User: How does a binder grip a patch of strands and loops where greasy side chains lie among exposed backbone groups and charged residues? That is the problem at this site on single-stranded DNA-binding protein.

The target is: MQQIPVDTNGATLMVATPPQPKYSNPKTQERAADRGTGELLSTLDVLFVKDGNAEVVRVAVAESAISGELPMGAPVALTGLIARPWENEFNGQKRHGISFRAVAVMAVDAGGSKNIKAA

The starting 72-residue helical minibinder is: SRREEFRRFLRRLNEILKRLSDEQARRVVRSIANRNFTEEEREEFLEFAREFMRKERGFSDEEFDEFVSEFQ

Modelled complex:
Amino acid sequence: MQQIPVDTNGATLMVATPPQPKYSNPKTQERAADRGTGELLSTLDVLFVKDGNAEVVRVAVAESAISGELPMGAPVALTGLIARPWENEFNGQKRHGISFRAVAVMAVDAGGSKNIKAA
Amino acid sequence: SRREEFRRFLRRLNEILKRLSDEQARRVVRSIANRNFTEEEREEFLEFAREFMRKERGFSDEEFDEFVSEFQ
Repeated sequence: MQQIPVDTNGATLMVATPPQPKYSNPKTQERAADRGTGELLSTLDVLFVKDGNAEVVRVAVAESAISGELPMGAPVALTGLIARPWENEFNGQKRHGISFRAVAVMAVDAGGSKNIKAA
Repeated sequence: SRREEFRRFLRRLNEILKRLSDEQARRVVRSIANRNFTEEEREEFLEFAREFMRKERGFSDEEFDEFVSEFQ
């Protein structure tokens, strides 16, 4: 499975849909969890605008990695944004798409980032 | 409040949409229109989108109605 890092430097990022619980099985309400940490995942929709690209993307992120208030319209920063192309088959038809995952999401005015070593 | 947040969202969206190409703006509006809005939010969003497309893109009401008919 190929993972494609997405460069968010210089991007305008704005919440379109606030974080919502992510389910691995919506029928049973089983929550999706991060395989490495076991943390429950949420998704949010983010308007991503950079250079010639403008799209709304659904991003999965651990609930514990959401910092600050993220209402509709909030400017945000995403850390470690990865796009993962997928393809599967349903009833003989190929389907494809792109899923997005971030390590963290924070409000623009929030401090704290895993990549900051200012101390 | 949620209503104040929604209104702020629309204002910020308007400024972003102004910077986009016609096709990008259409794609973003379509994408957002498919969100899980309350009935009131959806009505207000569609009113906003109609005015944006009329003012910034020269849509007629008929052109906008056709555009909205493409939403799933």

Model: It has to cover nonpolar surface while compensating any polar groups it takes away from water. Every structure and binding outcome here is a prediction from a modeled interface, not a measurement. Each round mutates the template, meaning the best design so far.

User: The first round changes I to L at position 16 and R to E at position 27. What happens?

Model: Binder I16, in helix 1, rests against target T12, M14 and L47, while R27, in helix 2, hydrogen-bonds to the backbone of target A54. The pair is strongly disfavored by the calculation. No reliable bound arrangement emerges. Altered branching or the loss of a hydrogen-bond donor could be responsible, but their effects cannot be separated.

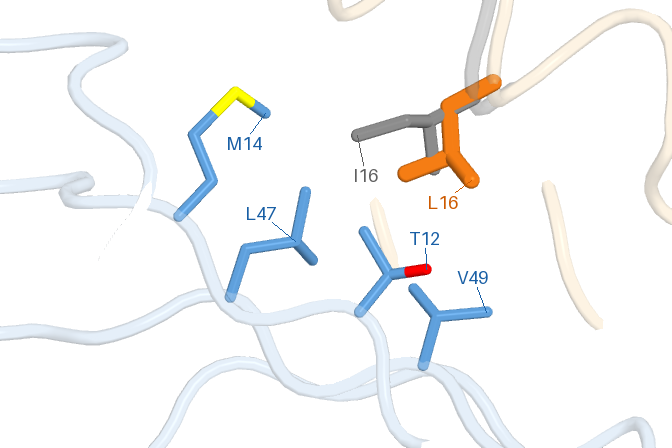
I to L at position 16 near target T12, M14, L47 and V49, with the old side chain gray, the new one orange and target residues blue. These views use one predicted model apiece and draw its polar contacts as dashes; only those that persist from model to model count as bonds in the text.

User: What about R to E at position 12?

Model: Binder R12, in helix 1, lies against target M14 and G73 and hydrogen-bonds to the G73 backbone. Predicted affinity decreases. Glutamate keeps only the M14 contact, probably because it is shorter and cannot donate to a backbone carbonyl.

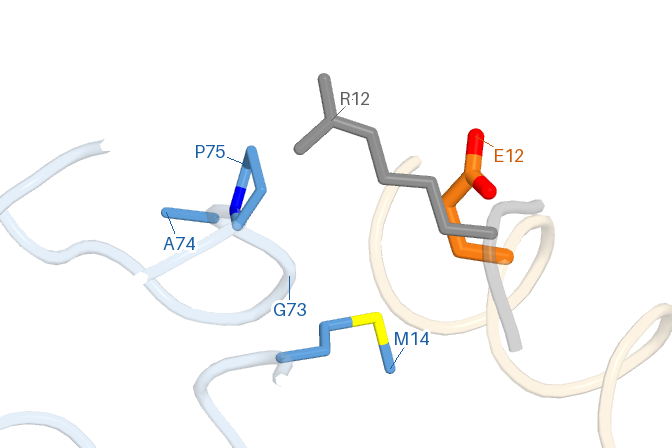
R to E at position 12, beside target M14, G73, A74 and P75.

User: And R to Q at position 12?

Model: This replaces the same arginine over target M14 and G73, and the variant underperforms in silico. Glutamine keeps the M14 contact and the hydrogen bond but no longer rests against G73. The bond alone thus seems insufficient, and arginine's reach or charge may matter.

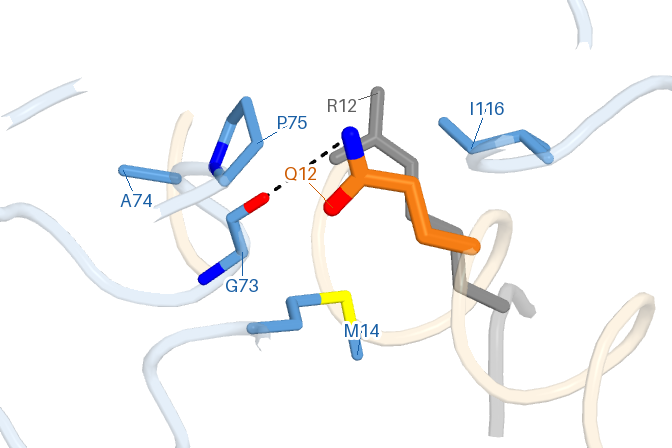
R to Q at position 12, with target M14, G73, A74 and P75.

User: How about R to M at position 27 with I to V at position 32?

Model: In helix 2, R27 bonds to the target's A54 backbone and I32 contacts target V56. Predicted affinity decreases sharply, and the binder has no dependable placement. Methionine gives up the hydrogen-bond donor and valine trims nonpolar bulk, so either could contribute.

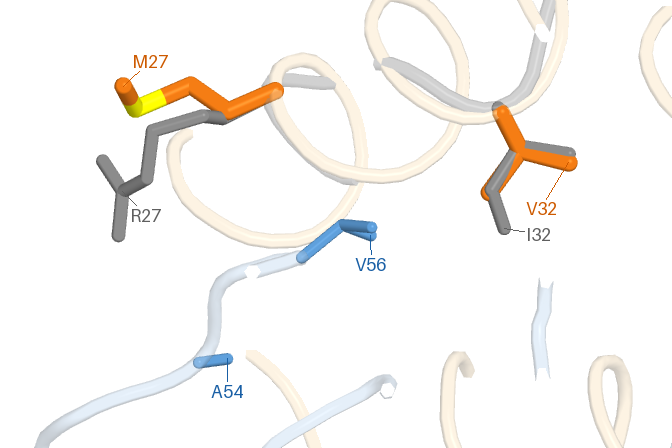
R to M at position 27 and I to V at position 32, overlaid on the template's pose near target A54 and V56.

User: What does R to L at position 35 do?

Model: Binder R35, in the loop after helix 2, forms a salt bridge with target D45 but also sits near the positive target R58. The mutant outperforms in silico by a wide margin and becomes the template. Leucine settles against target A16 and D45. Removing the repulsion and adding nonpolar contact plausibly outweigh the lost salt bridge.

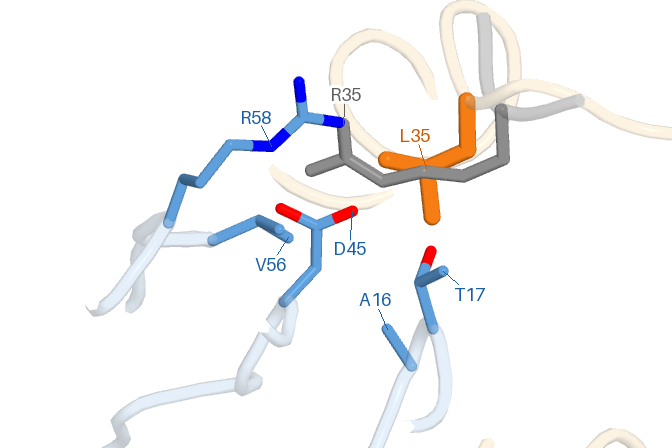
R to L at position 35 among target A16, T17, D45, V56 and R58.

User: Then E to A at position 5 with F to Y at position 37?

Model: E5 in helix 1 touches target P71, and F37 in the loop touches target M72. The calculation favors the pair, and both mutations join the template. Binder A5 only grazes target P71 and M72. Y37 keeps M72, adds target A16 and T17, and hydrogen-bonds to the A16 backbone. Binder L35 trades A16 for target T17 and V56, while binder R2 gains M72. The new hydroxyl is an attractive explanation, though neither mutation is tested alone.

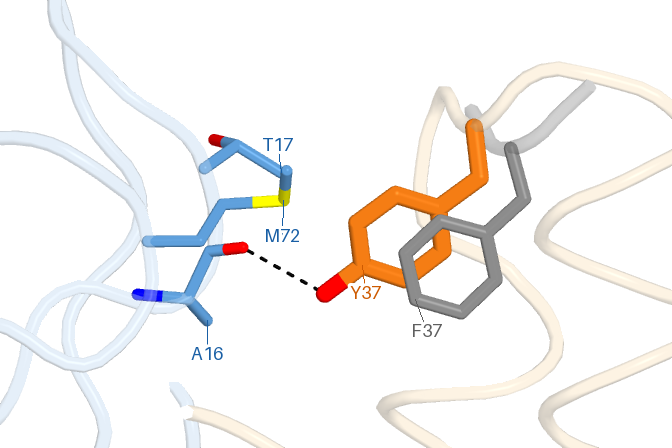
F to Y at position 37, beside target A16, T17 and M72.

User: What follows from F to I at position 9 and R to A at position 12?

Model: In helix 1, F9 spans target M14, A16, M72 and G73, while R12 touches M14 and bonds to the G73 backbone. This variant is heavily disfavored by the calculation, with no trustworthy docked structure. Losing both the ring and the long donor probably strips this helix of much of its grip.

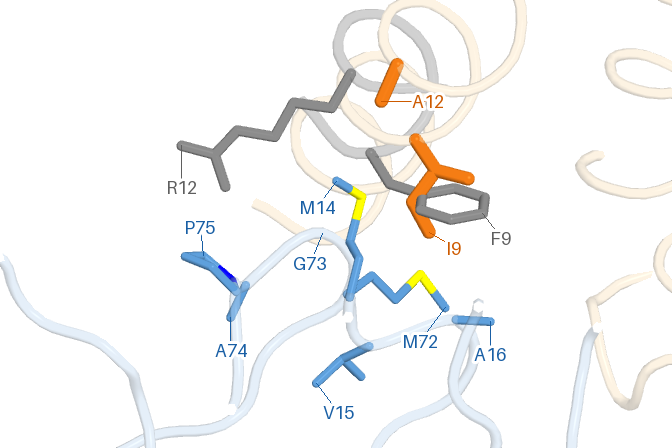
F to I at position 9 and R to A at position 12, facing target M14, A16, M72 and G73.

User: And A to I at position 5 with I to W at position 16?

Model: Binder A5 skims target P71 and M72, and I16 now sits against target M14, L47 and V49. Predicted affinity decreases greatly. I5 reaches M72, and W16 adds target T12 and L13, but binder R2 loses M72, and binder L35 and Y37 lose target T17. The added bulk may shift the binder, making local gains costly elsewhere.

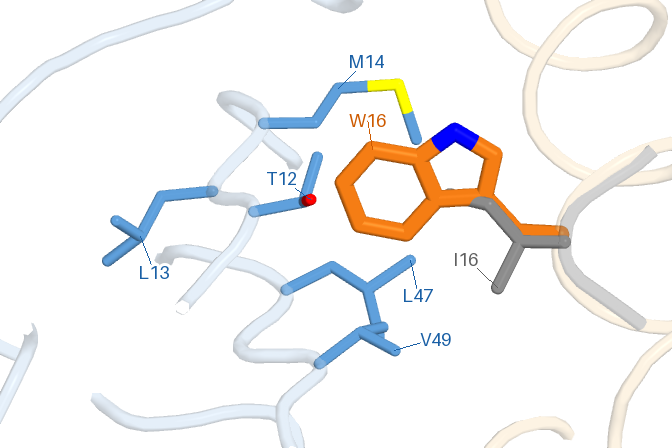
I to W at position 16 among target T12, L13, M14, L47 and V49.

User: What about N to F at position 14?

Model: Binder N14, in helix 1, makes no lasting contact with the target. The mutant underperforms in silico. Phenylalanine makes none either, so the contacts do not explain the result.

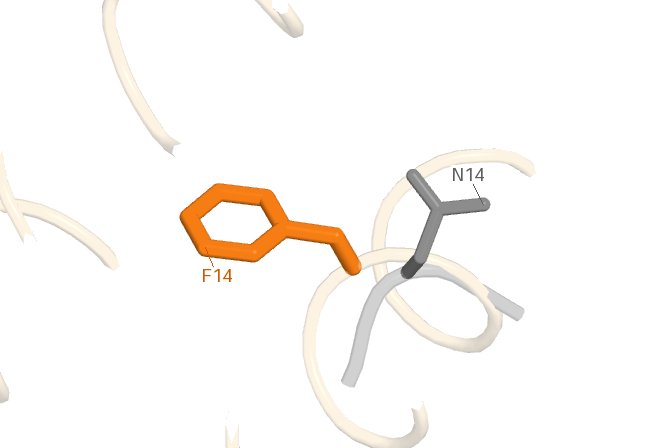
N to F at position 14, with no target residue close enough to draw.

User: How do A to V at position 25 and E to R at position 51 fare?

Model: These residues, in helices 2 and 3, have no consistent target partners. Predicted affinity is essentially unchanged, and the template stays. Neither replacement engages the target, which may be why even a charge reversal is tolerated.

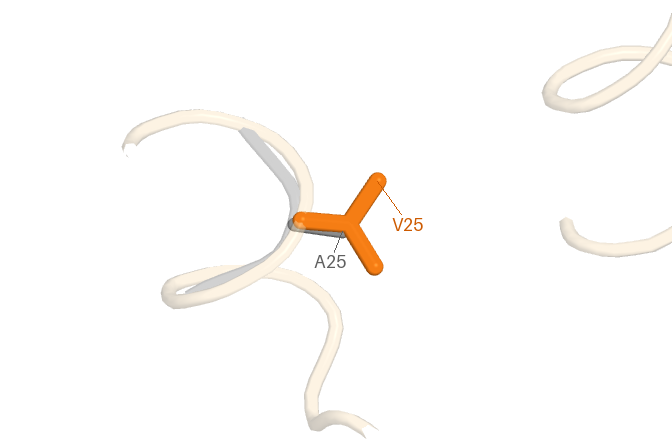
A to V at position 25, with no target residue nearby.

User: And Q to K at position 24 with N to Q at position 36?

Model: Q24, in helix 2, hydrogen-bonds to target N53 and the G52 backbone, while loop residue N36 brushes target Q20. The calculation has no real preference, so neither mutation is kept. Lysine preserves both bonds and Q36 still brushes Q20, suggesting that one donor can stand in for another. Binder K24 and L20 also lean on N53, while binder V28 loses target L47.

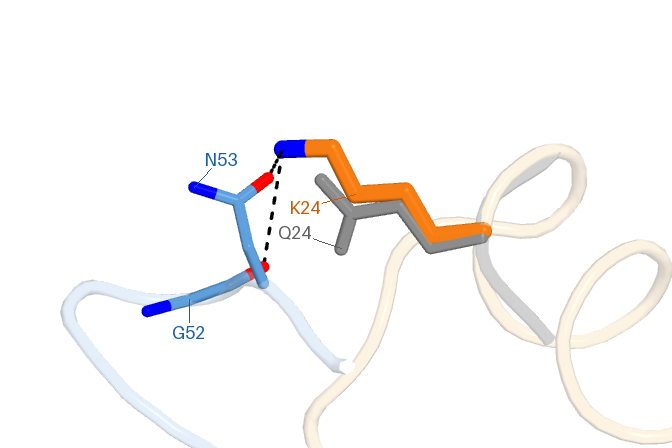
Q to K at position 24, beside target G52 and N53.

User: What about Q to G at position 24 with F to L at position 48?

Model: Q24 has those bonds to target G52 and N53, whereas F48, in helix 3, has no stable target contact. The variant performs about equally in silico and is not carried forward. Neither new residue holds the target, though binder L20 gains N53. The lost bonds may be worth little because water can replace them.

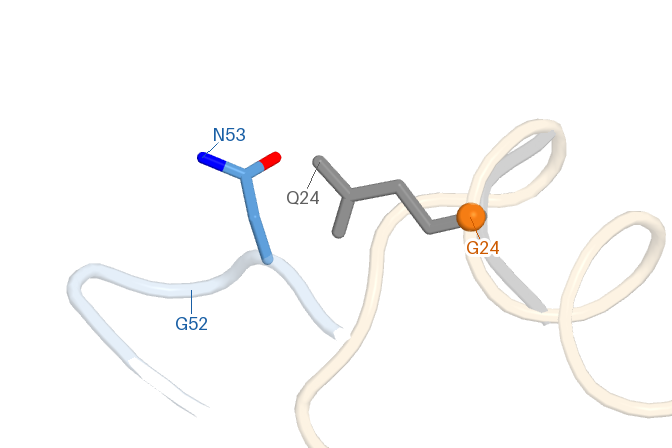
Q to G at position 24, near target G52 and N53.

User: What happens with F to I at position 6 and S to W at position 31?

Model: F6, in helix 1, contacts target M72, and S31, in helix 2, contacts target V56. The calculation strongly disfavors the combination. Both contacts survive, and W31 adds target E55 and a bond to the V56 backbone. However, binder R2 loses M72, and binder L35 and Y37 leave target T17. The large indole or the lost phenyl ring may unsettle the fit.

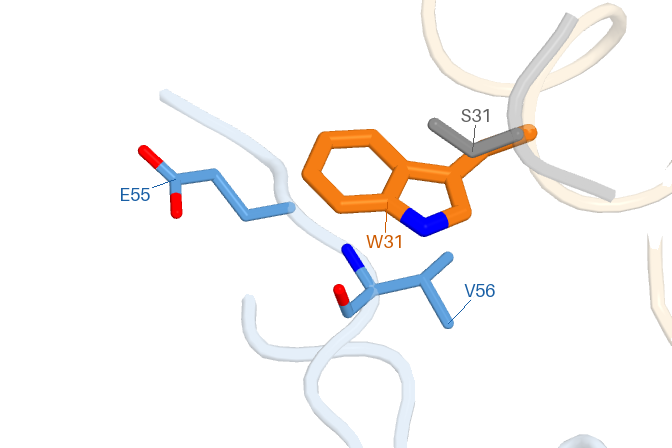
S to W at position 31, beside target E55 and V56.

User: And I to Y at position 32?

Model: Binder I32 makes only glancing contact with target V56 in this template. Predicted affinity decreases steeply, and no convincing bound arrangement remains. Since the smaller valine also appears in a disfavored variant, isoleucine's shape may support the binder's own packing, though its target contacts cannot establish that.

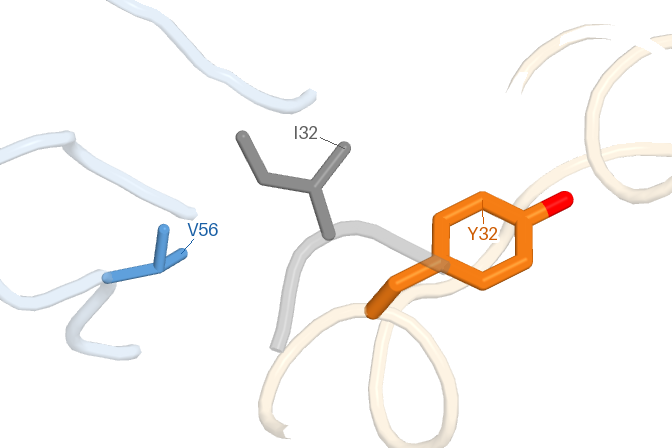
I to Y at position 32, near target V56.

User: What does E to A at position 66 do?

Model: E66, in helix 4, has no persistent target contact. Predicted affinity holds about level, leaving the template as it is. Alanine also stays off the target, so this charge appears dispensable.

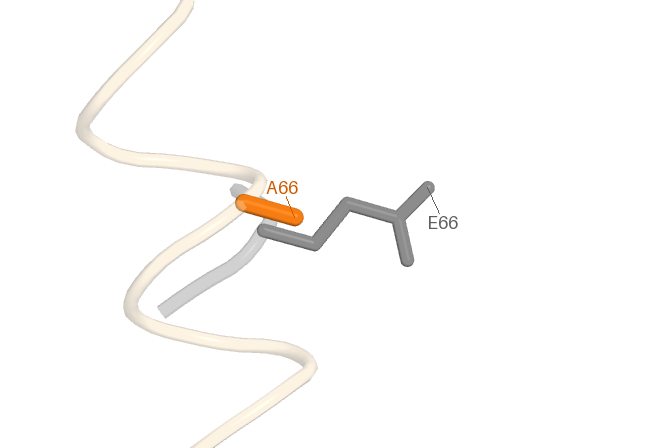
E to A at position 66, with no target residue within drawing range.

User: How about F to V at position 9?

Model: The binder's F9 ring bridges target M14, A16, M72 and G73. The mutant substantially underperforms in silico. Valine keeps only M72 and G73, while binder R2 loses M72 and binder L35 and Y37 lose target T17. A small branched side chain probably cannot span strand and loop, which also fits the earlier round with isoleucine here.

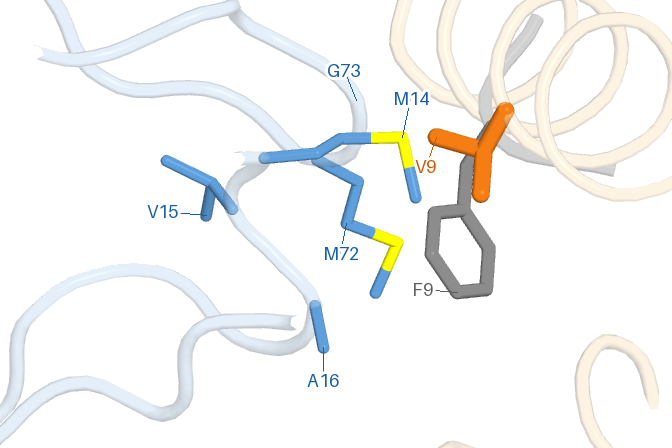
F to V at position 9, facing target M14, V15, A16, M72 and G73.

User: And E to Q at position 40 with E to A at position 66?

Model: Neither glutamate, in helices 3 and 4, holds onto the target. The calculation is roughly indifferent, and the pair is not adopted. The replacements form no lasting contacts either, suggesting that these charges matter little to the interface.

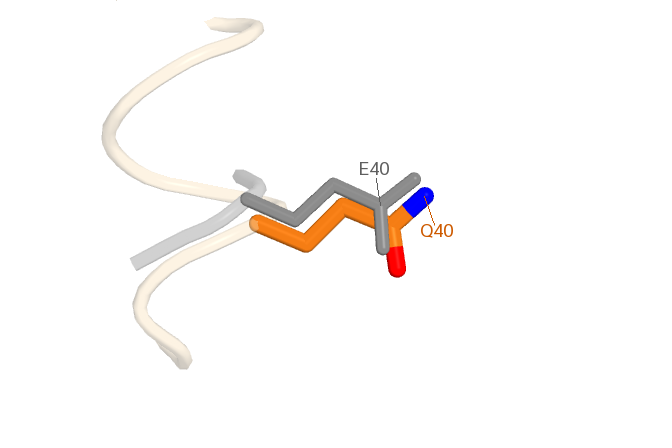
E to Q at position 40, with no target residue close by.

User: Which design comes out best overall?

Model: It carries E to A at position 5, R to L at position 35 and F to Y at position 37. It far outperforms the start in silico, and its interface is confidently predicted.

Its sequence is: SRREAFRRFLRRLNEILKRLSDEQARRVVRSIANLNYTEEEREEFLEFAREFMRKERGFSDEEFDEFVSEFQ

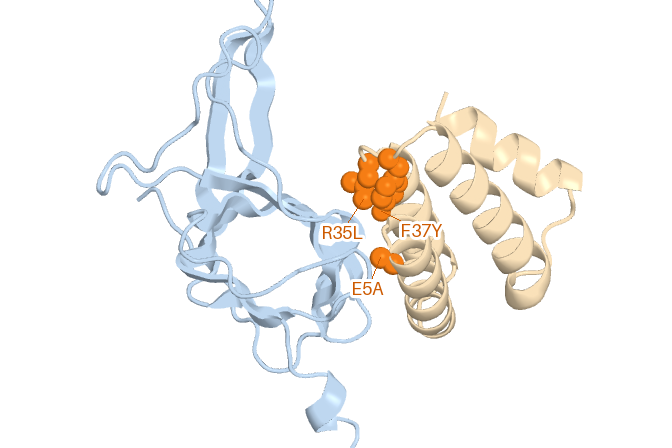
The final complex, with the target pale blue, the binder pale orange and side chains that differ from the start as orange spheres.

User: So what does this target want from a binder?

Model: The predictions favor a closely fitted nonpolar face with hydrogen bonds to the target's backbone. In helix 1, that means an aromatic F9 between target M14 and M72, a long donor in R12 reaching target G73, and a medium-sized aliphatic I16 over target M14, L47 and V49. Binder F6, L20, V28 and S31 extend the face, though none is tested alone. In the binder's loop, leucine is preferred to arginine at position 35, near target R58, and the best design has Y37 bonding to target A16. Position 24 appears tolerant.

The predictions argue against shrinking F9, shortening R12, replacing I32 or putting phenylalanine at binder position 14. Variants with tryptophan at 16 or 31 are also disfavored, each alongside a second mutation, so extra contact seems useful only when the rest of the interface stays seated.